Designing a minibinder against a Planctomycetaceae BON domain

The surface this binder covers, on a BON domain-containing protein from a Planctomycetaceae bacterium, is mostly helical, with tyrosines at one end, small side chains in the middle and loops at the edges. The starting design, an 82-residue minibinder, meets it with its first and third helices. All structures and binding outcomes here come from computation, not experiment.

Target: MTAIALEYAKRQTNKHPHAVREDQEEEFLRQEMKRNVQAALHGTGFHELRRVDVLGEEGHVTLDGTVSRYYLKQVAQTVAHKLEGVRSVTNRIRVLQRNRVEATG

Starting design: DESIEEHIAFAKELYSLLKKRPGKKFRKLRPIFLNIIADVLGIHIKHHHHHHHDDDEEIIQKLNKKFQEFILKLLEVQKEEQ

Backbone model:
């Protein structure tokens, strides 16, 4: 009787620690995906993309922020979408076009 | 958000960027991009002639794919031209 009760208690303790650890692993993977997307945006050489906000959840990435040109919005989506583990990209980047003359300079 | 008008604006801005970039490999990108522009213009003409918005989503998805492929080539050339 006592040995059976101890065995049951050990089994319950082991199950609960695994659930907590799995939550921490999910958060680590989300932060790692965010860092990888941010690094890819930085690696484009387009300075404005460094200010783009990145939100990630289960292989779904949301991009948010403001850029000055439409092509910058598409560059951000392209580099984020090609990363391993990214299944979809929602692009909420806004284009605030202030000066058309600079596009020709 | 990804309307045909936005694709036209994207094409104009990106071509202007290409014209400013020196180097042989950037010049090779120009005809590739002009073919994409021709596709955009052809779609615009058909859209005016035939109808309706029913096929717009499929057409826009094809344009997005073409632009994404071009962006990857542009980024590759940027690494090579340093």
């Amino acid at each position: 009787m006592t040995a059976i009760a101890l065995e049951y208690a050990k089994r319950q303790t082991n199950k609960h620690p695994h659930a907590v650890r799995e939550d921490q692993e999910e958060e680590f993977l989300r932060q790692e995906m965010k860092r990888n997307v941010q690094a890819a945006l930085h690696g484009t050489g387009f300075h404005e993309l460094r200010r783009v906000d990145v939100l990630g959840e289960e292989g779904h990435v949301t991009l948010d922020g403001t850029v000055s040109r439409y092509y910058l919005k598409q560059v951000a989506q392209t580099v984020a979408h090609k990363l391993e583990g990214v299944r979809s990209v929602t692009n909420r980047i806004r284009v605030l076009q202030r000066n058309r003359v600079e596009a020709t300079g | 958000d990804e309307s045909i008008e936005e694709h036209i604006a994207f094409a104009k801005e990106l071509y202007s960027l290409l014209k400013k970039r020196p180097g042989k490999k950037f010049r090779k990108l120009r005809p590739i991009f002009l073919n994409i522009i021709a596709d955009v213009l052809g779609i615009h003409i058909k859209h005016h002639h035939h109808h309706h918005h029913d096929d717009d989503e499929e057409i826009i998805q094809k344009l997005n794919k073409k632009f994404q492929e071009f962006i990857l080539k542009l980024l590759e050339v940027q690494k090579e031209e340093q």

Substitutions are always in the binder, and each variant is compared with the parent, the best design so far.

1. p.Ala9His/p.Glu13Val/p.Asn64Met. Ala9 rests on target Tyr70, and Asn64 grazes target Gln74. Glu13 lies against target Arg69, Tyr70 and Tyr71, hydrogen-bonding to the Tyr70 backbone and Gln97. Predicted recognition of the target is far poorer, with no reliable pose. Valine cannot make those bonds, a plausible but unisolated cause.

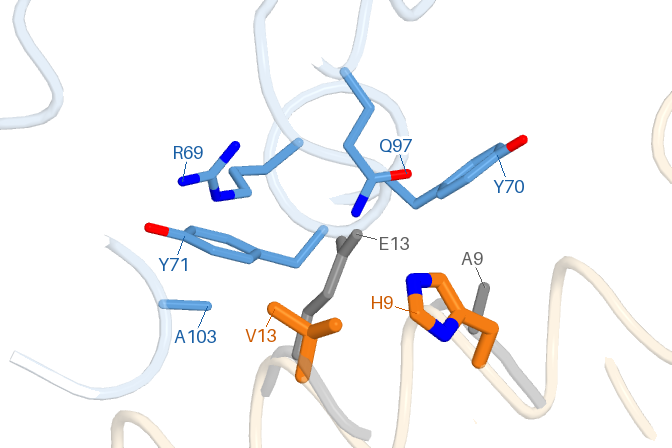
p.Glu13Val and p.Ala9His overlaid on the parent's pose near target Arg69, Tyr70, Tyr71 and Gln97, with old side chains gray, new ones orange and target residues blue. Dashes in these pictures mark polar contacts in a single prediction; the text follows the consensus of the predictions, so the two can differ.

2. p.Asp1Ile/p.Ile71Leu/p.Leu72Ile. Asp1 has no steady contact. Ile71 sits on target Gln74, Val75 and Thr78, and Leu72 on target Thr78 and Lys82. The binder is predicted to hold on more loosely than the parent, and its placement becomes uncertain. Both helix 3 swaps stay hydrophobic, so branching may matter.

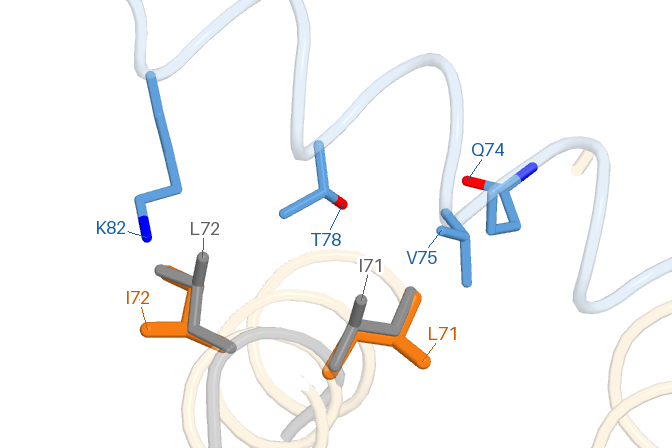
p.Ile71Leu and p.Leu72Ile with target Gln74, Val75, Thr78 and Lys82.

3. p.Gln68Leu. Gln68, in helix 3, leans on target Thr78. With leucine in place, predicted binding falls sharply, and no convincing complex forms. A branched, nonpolar side chain may be a poor neighbour for the threonine hydroxyl.

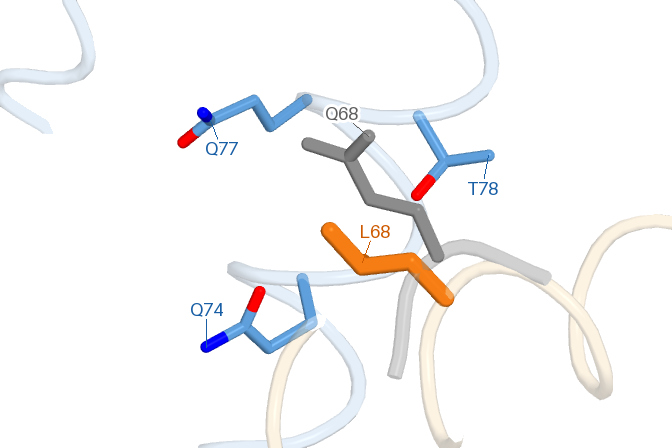
p.Gln68Leu with target Gln74, Gln77 and Thr78.

4. p.Leu72Glu. Leu72 covers target Thr78 and Lys82. Think of this as a large predicted downgrade, leaving no dependable pose. Glutamate could in principle pair with the lysine, but nonpolar packing apparently counts for more.

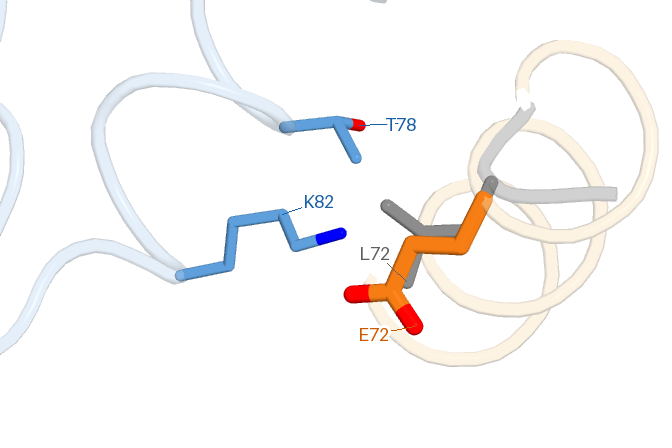
p.Leu72Glu with target Thr78 and Lys82.

5. p.Leu14Tyr/p.Gln68Leu. Leu14, in helix 1, touches target Tyr71, and Gln68 touches target Thr78. Modelled recognition is much poorer, without a settled pose. Since p.Gln68Leu does that alone, we learn little about the tyrosine.

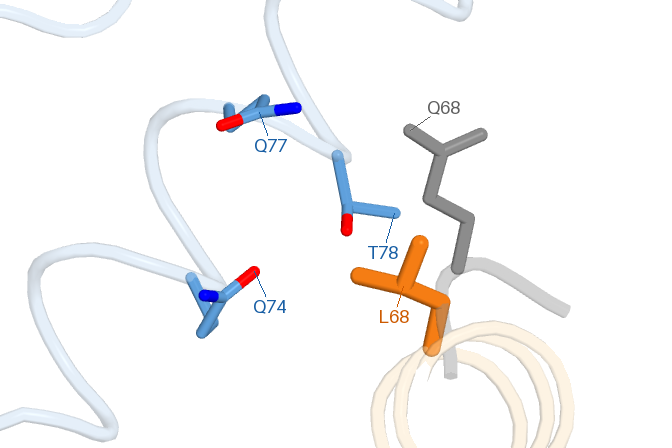
p.Gln68Leu beside target Gln74, Gln77 and Thr78.

6. p.Ile71Asp/p.Leu75Gln. Ile71 contacts target Gln74, Val75 and Thr78, while Leu75 meets target Thr44. The computed hold is far looser than the parent's, with no trustworthy placement. Burying polar groups where hydrophobic ones sat probably costs more in lost hydration than it repays.

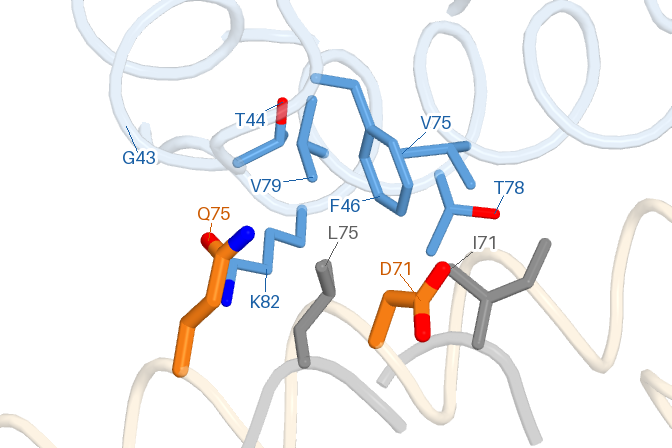
p.Ile71Asp and p.Leu75Gln overlaid on the parent's pose near target Thr44, Val75, Thr78 and Val79.

7. p.Glu13Ile/p.Lys20Thr. Glu13 bonds to the target's Tyr70 backbone and Gln97, whereas Lys20 has no lasting contact. Predicted binding drops steeply, and the pose is unresolved. The lost carboxylate is the likelier culprit, as isoleucine's side chain cannot hydrogen-bond.

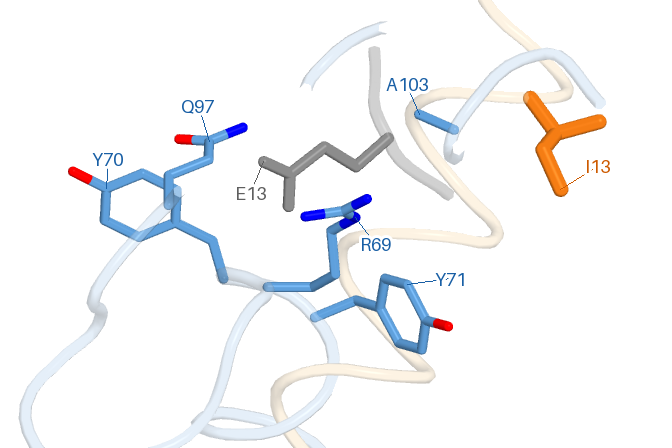
p.Glu13Ile overlaid on the parent's pose near target Arg69, Tyr70, Tyr71 and Gln97.

8. p.Glu6Met/p.Arg21Lys/p.Ile71Tyr. Glu6 lies on target Tyr70, the loop residue Arg21 brushes target Phe46, and Ile71 covers target Gln74, Val75 and Thr78. The set is a major downgrade to predicted binding. With no credible pose and simultaneous changes, the cause stays open.

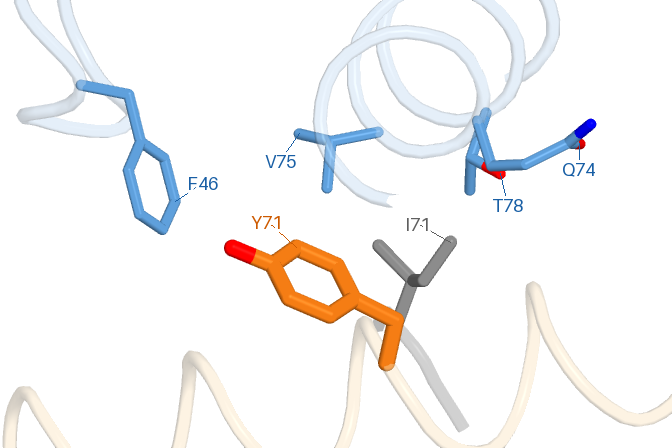
p.Ile71Tyr with target Phe46, Gln74, Val75 and Thr78.

9. p.Ala9Gln/p.Ser16Glu/p.Gln68Ser. Ala9 touches target Tyr70, Ser16 has no steady partner, and Gln68 touches target Thr78. Predicted recognition is better, and this becomes the parent. Gln9 still meets Tyr70, Glu16 remains unengaged, and Ser68 adds a hydrogen bond to Thr78 while keeping its packing. That hydroxyl pairing is an appealing explanation, though the substitutions are not separated.

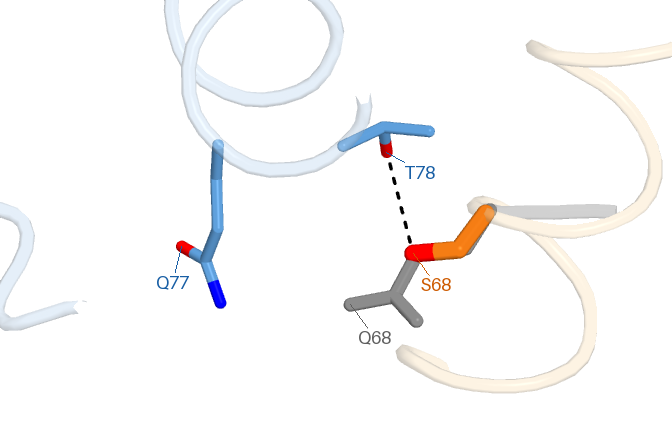
p.Gln68Ser with target Gln77 and Thr78.

10. p.Glu6Trp/p.Ser68Ala/p.Leu75Met. Glu6 contacts target Tyr70, Ser68 bonds to target Thr78, and Leu75 contacts target Thr44. The binder is expected to grip far more loosely, and finds no clear pose. Alanine lacks the bonding hydroxyl, but either other change could also contribute.

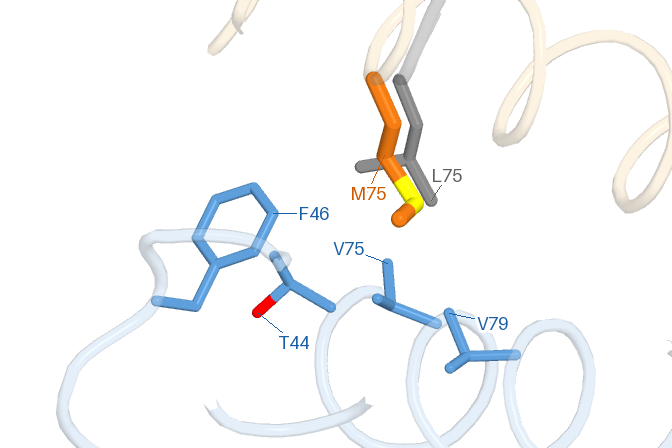
p.Leu75Met with target Thr44, Phe46, Val75 and Val79.

11. p.Phe10Ala. Phe10, in helix 1, presses against target Tyr70, Tyr71 and Gln74. With alanine in place, predicted binding rises, giving a new parent. Ala10 keeps both tyrosine contacts and gives up Gln74, while binder Glu6 gains a salt bridge to target Lys73. Perhaps removing the ring lets the helix settle more comfortably against the tyrosines.

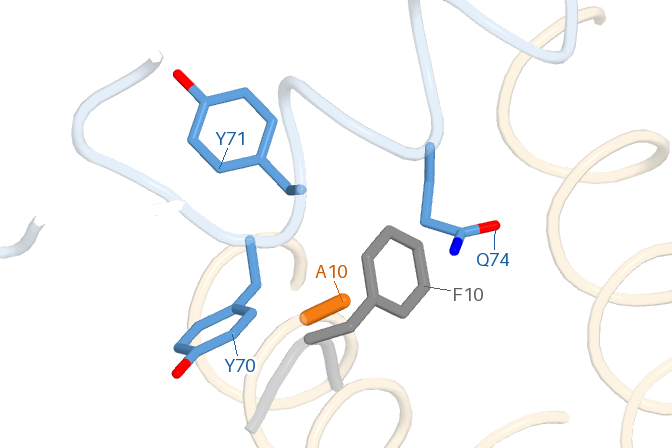
p.Phe10Ala with target Tyr70, Tyr71 and Gln74.

12. p.Glu13Thr. Glu13 lies along target Arg69, Tyr70 and Tyr71, now bonding to both tyrosine backbones as well as Gln97. This is a severe predicted downgrade, with no well-defined pose. The change stands alone and threonine is polar, suggesting that the site needs glutamate's reach, charge or both.

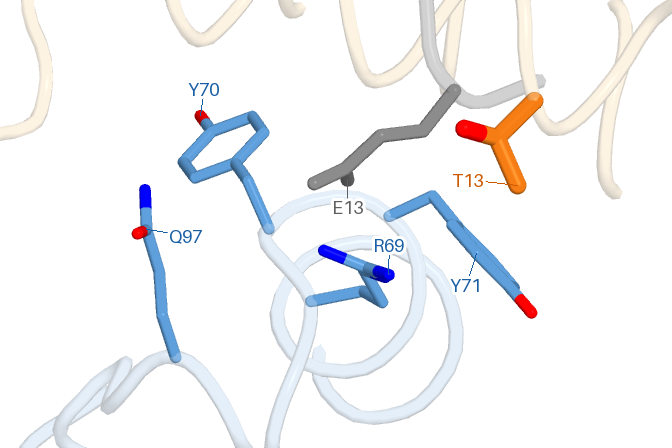
p.Glu13Thr with target Arg69, Tyr70, Tyr71 and Gln97.

13. p.Ala10Leu/p.Ser68Leu. Ala10 nestles against target Tyr70 and Tyr71, and Ser68 bonds to target Thr78. Computed recognition is far poorer, and the binder cannot be placed reliably. Leu68 is already suspect from variant 3, so Leu10 cannot be judged separately.

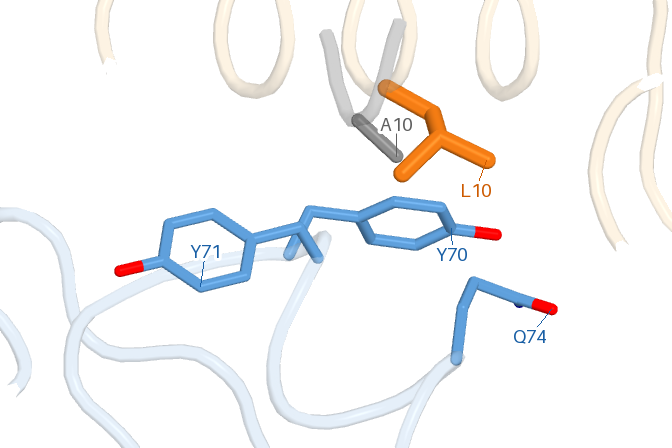
p.Ala10Leu with target Tyr70, Tyr71 and Gln74.

14. p.Ile71Trp. Ile71 rests on target Gln74, Val75 and Thr78. The predicted hold is looser than the parent's. Trp71 keeps those contacts, reaches target Tyr71 and hydrogen-bonds to Gln74, which binder Ala10 now touches too. However, binder Leu17 loses target Phe46. The large ring may shift the helices, and extra contacts evidently need not mean a better fit.

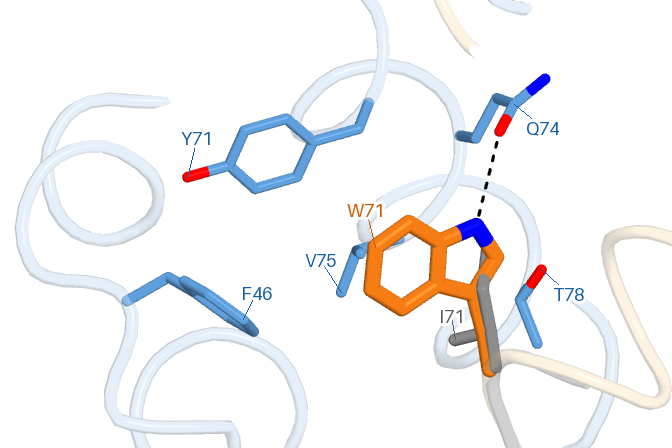
p.Ile71Trp with target Phe46, Tyr71, Gln74, Val75 and Thr78.

15. p.Asp1Arg/p.Glu13Ile/p.Leu14Ile. Asp1 now skims target Lys73, Glu13 bonds to the target's tyrosine backbones and Gln97, and Leu14 touches target Tyr71. Modelled binding falls a long way, with no believable pose. Losing Glu13 is probably enough to explain it.

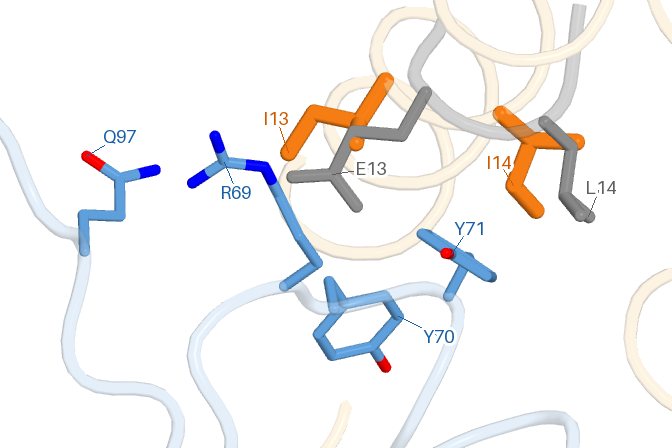
p.Glu13Ile and p.Leu14Ile with target Arg69, Tyr70, Tyr71 and Gln97.

16. p.Phe33Ile/p.Glu69Ser. Neither Phe33, in helix 2, nor Glu69, in helix 3, touches the target steadily. Think of the pair as a predicted upgrade, carried forward as the parent. The replacements make no steady contact either, so contacts do not explain the gain. An effect on the binder's own fold is possible.

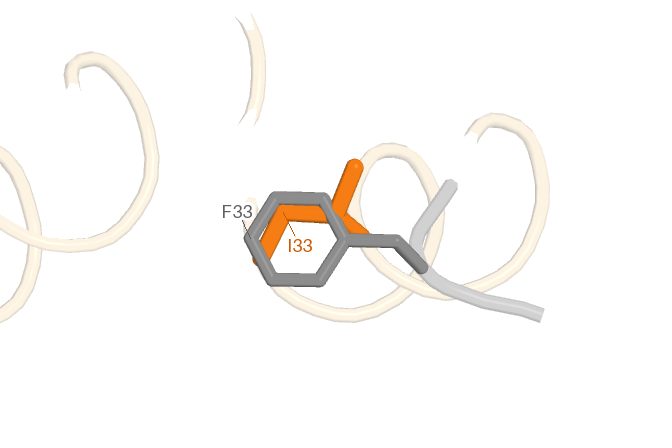
p.Phe33Ile, with no target residue close enough to draw.

17. p.Gln9Phe/p.Phe67Leu. Gln9 lies on target Tyr70, and Phe67 on target Gln74. Predicted recognition is intact, about level with the parent, which is retained. Phe9 and Leu67 keep the same partners, suggesting some latitude at both positions.

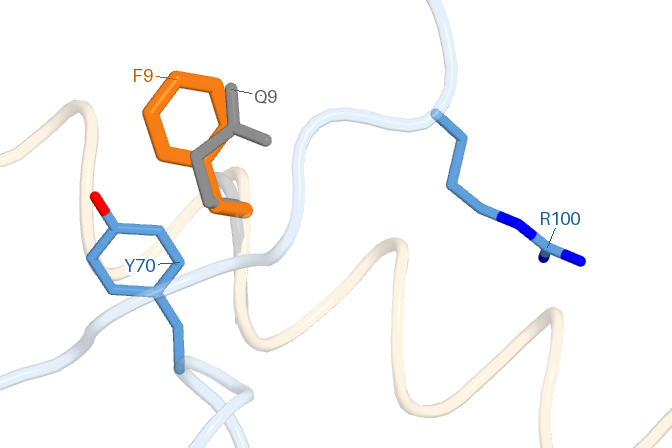
p.Gln9Phe with target Tyr70 and Arg100.

18. p.Glu13Asp/p.Ile71Ser/p.Leu75Phe. Glu13 bonds to the target's tyrosine backbones and Gln97, Ile71 covers target Gln74, Val75 and Thr78, and Leu75 meets target Thr44. The binder is predicted to hold on far more loosely, with no secure pose. Aspartate keeps the charge but may fall short, while serine gives up nonpolar bulk. No single substitution can be blamed.

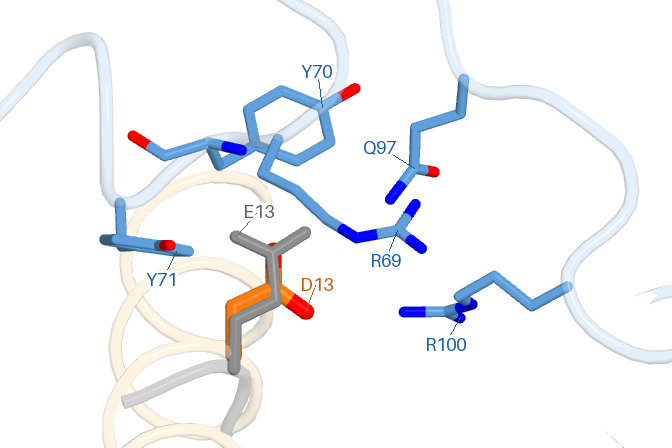
p.Glu13Asp overlaid on the parent's pose near target Arg69, Tyr70, Tyr71 and Gln97.

The best design overall is variant 16, which carries p.Ala9Gln/p.Phe10Ala/p.Ser16Glu/p.Phe33Ile/p.Gln68Ser/p.Glu69Ser. Its interface is confidently modelled, and its predicted binding is far better than the starting design's.

Final design: DESIEEHIQAAKELYELLKKRPGKKFRKLRPIILNIIADVLGIHIKHHHHHHHDDDEEIIQKLNKKFSSFILKLLEVQKEEQ

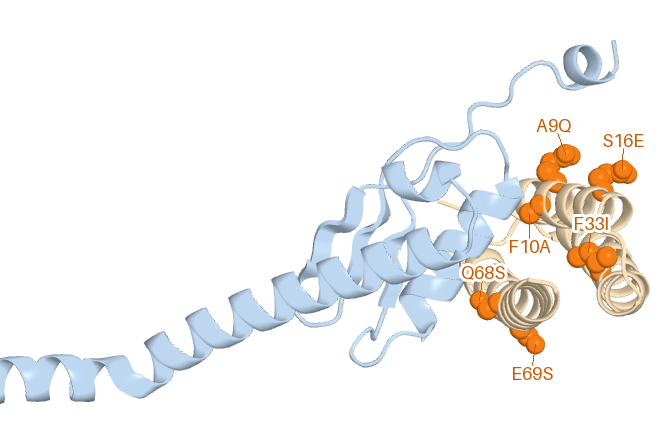
The final complex, with the target pale blue, the binder pale orange and side chains that differ from the start as orange spheres.

So what does this target want? In binder helix 1, the predictions favor glutamate at 13, bonding to the target's Tyr70 and Tyr71 backbones and Gln97, and a small alanine at 10 against the tyrosines. Around them, binder Glu6 pairs with target Lys73, His7 bonds to target Gln74, and Leu14 and Leu17 cover target Tyr71, with Leu17 also reaching target Phe46. Position 9 appears more permissive.

In binder helix 3, they favor serine at 68, hydrogen-bonded to target Thr78, and aliphatic side chains beyond it: Ile71 over target Gln74, Val75 and Thr78, Leu72 over target Thr78 and Lys82, and Leu75 on target Thr44. Binder Gln78 adds a bond to the Thr44 backbone. The clearest things to avoid, each tested alone, are threonine at 13, leucine at 68, tryptophan at 71 and glutamate at 72. Every other replacement of Glu13 or Ile71 also comes with poorer predicted binding, though always alongside other changes.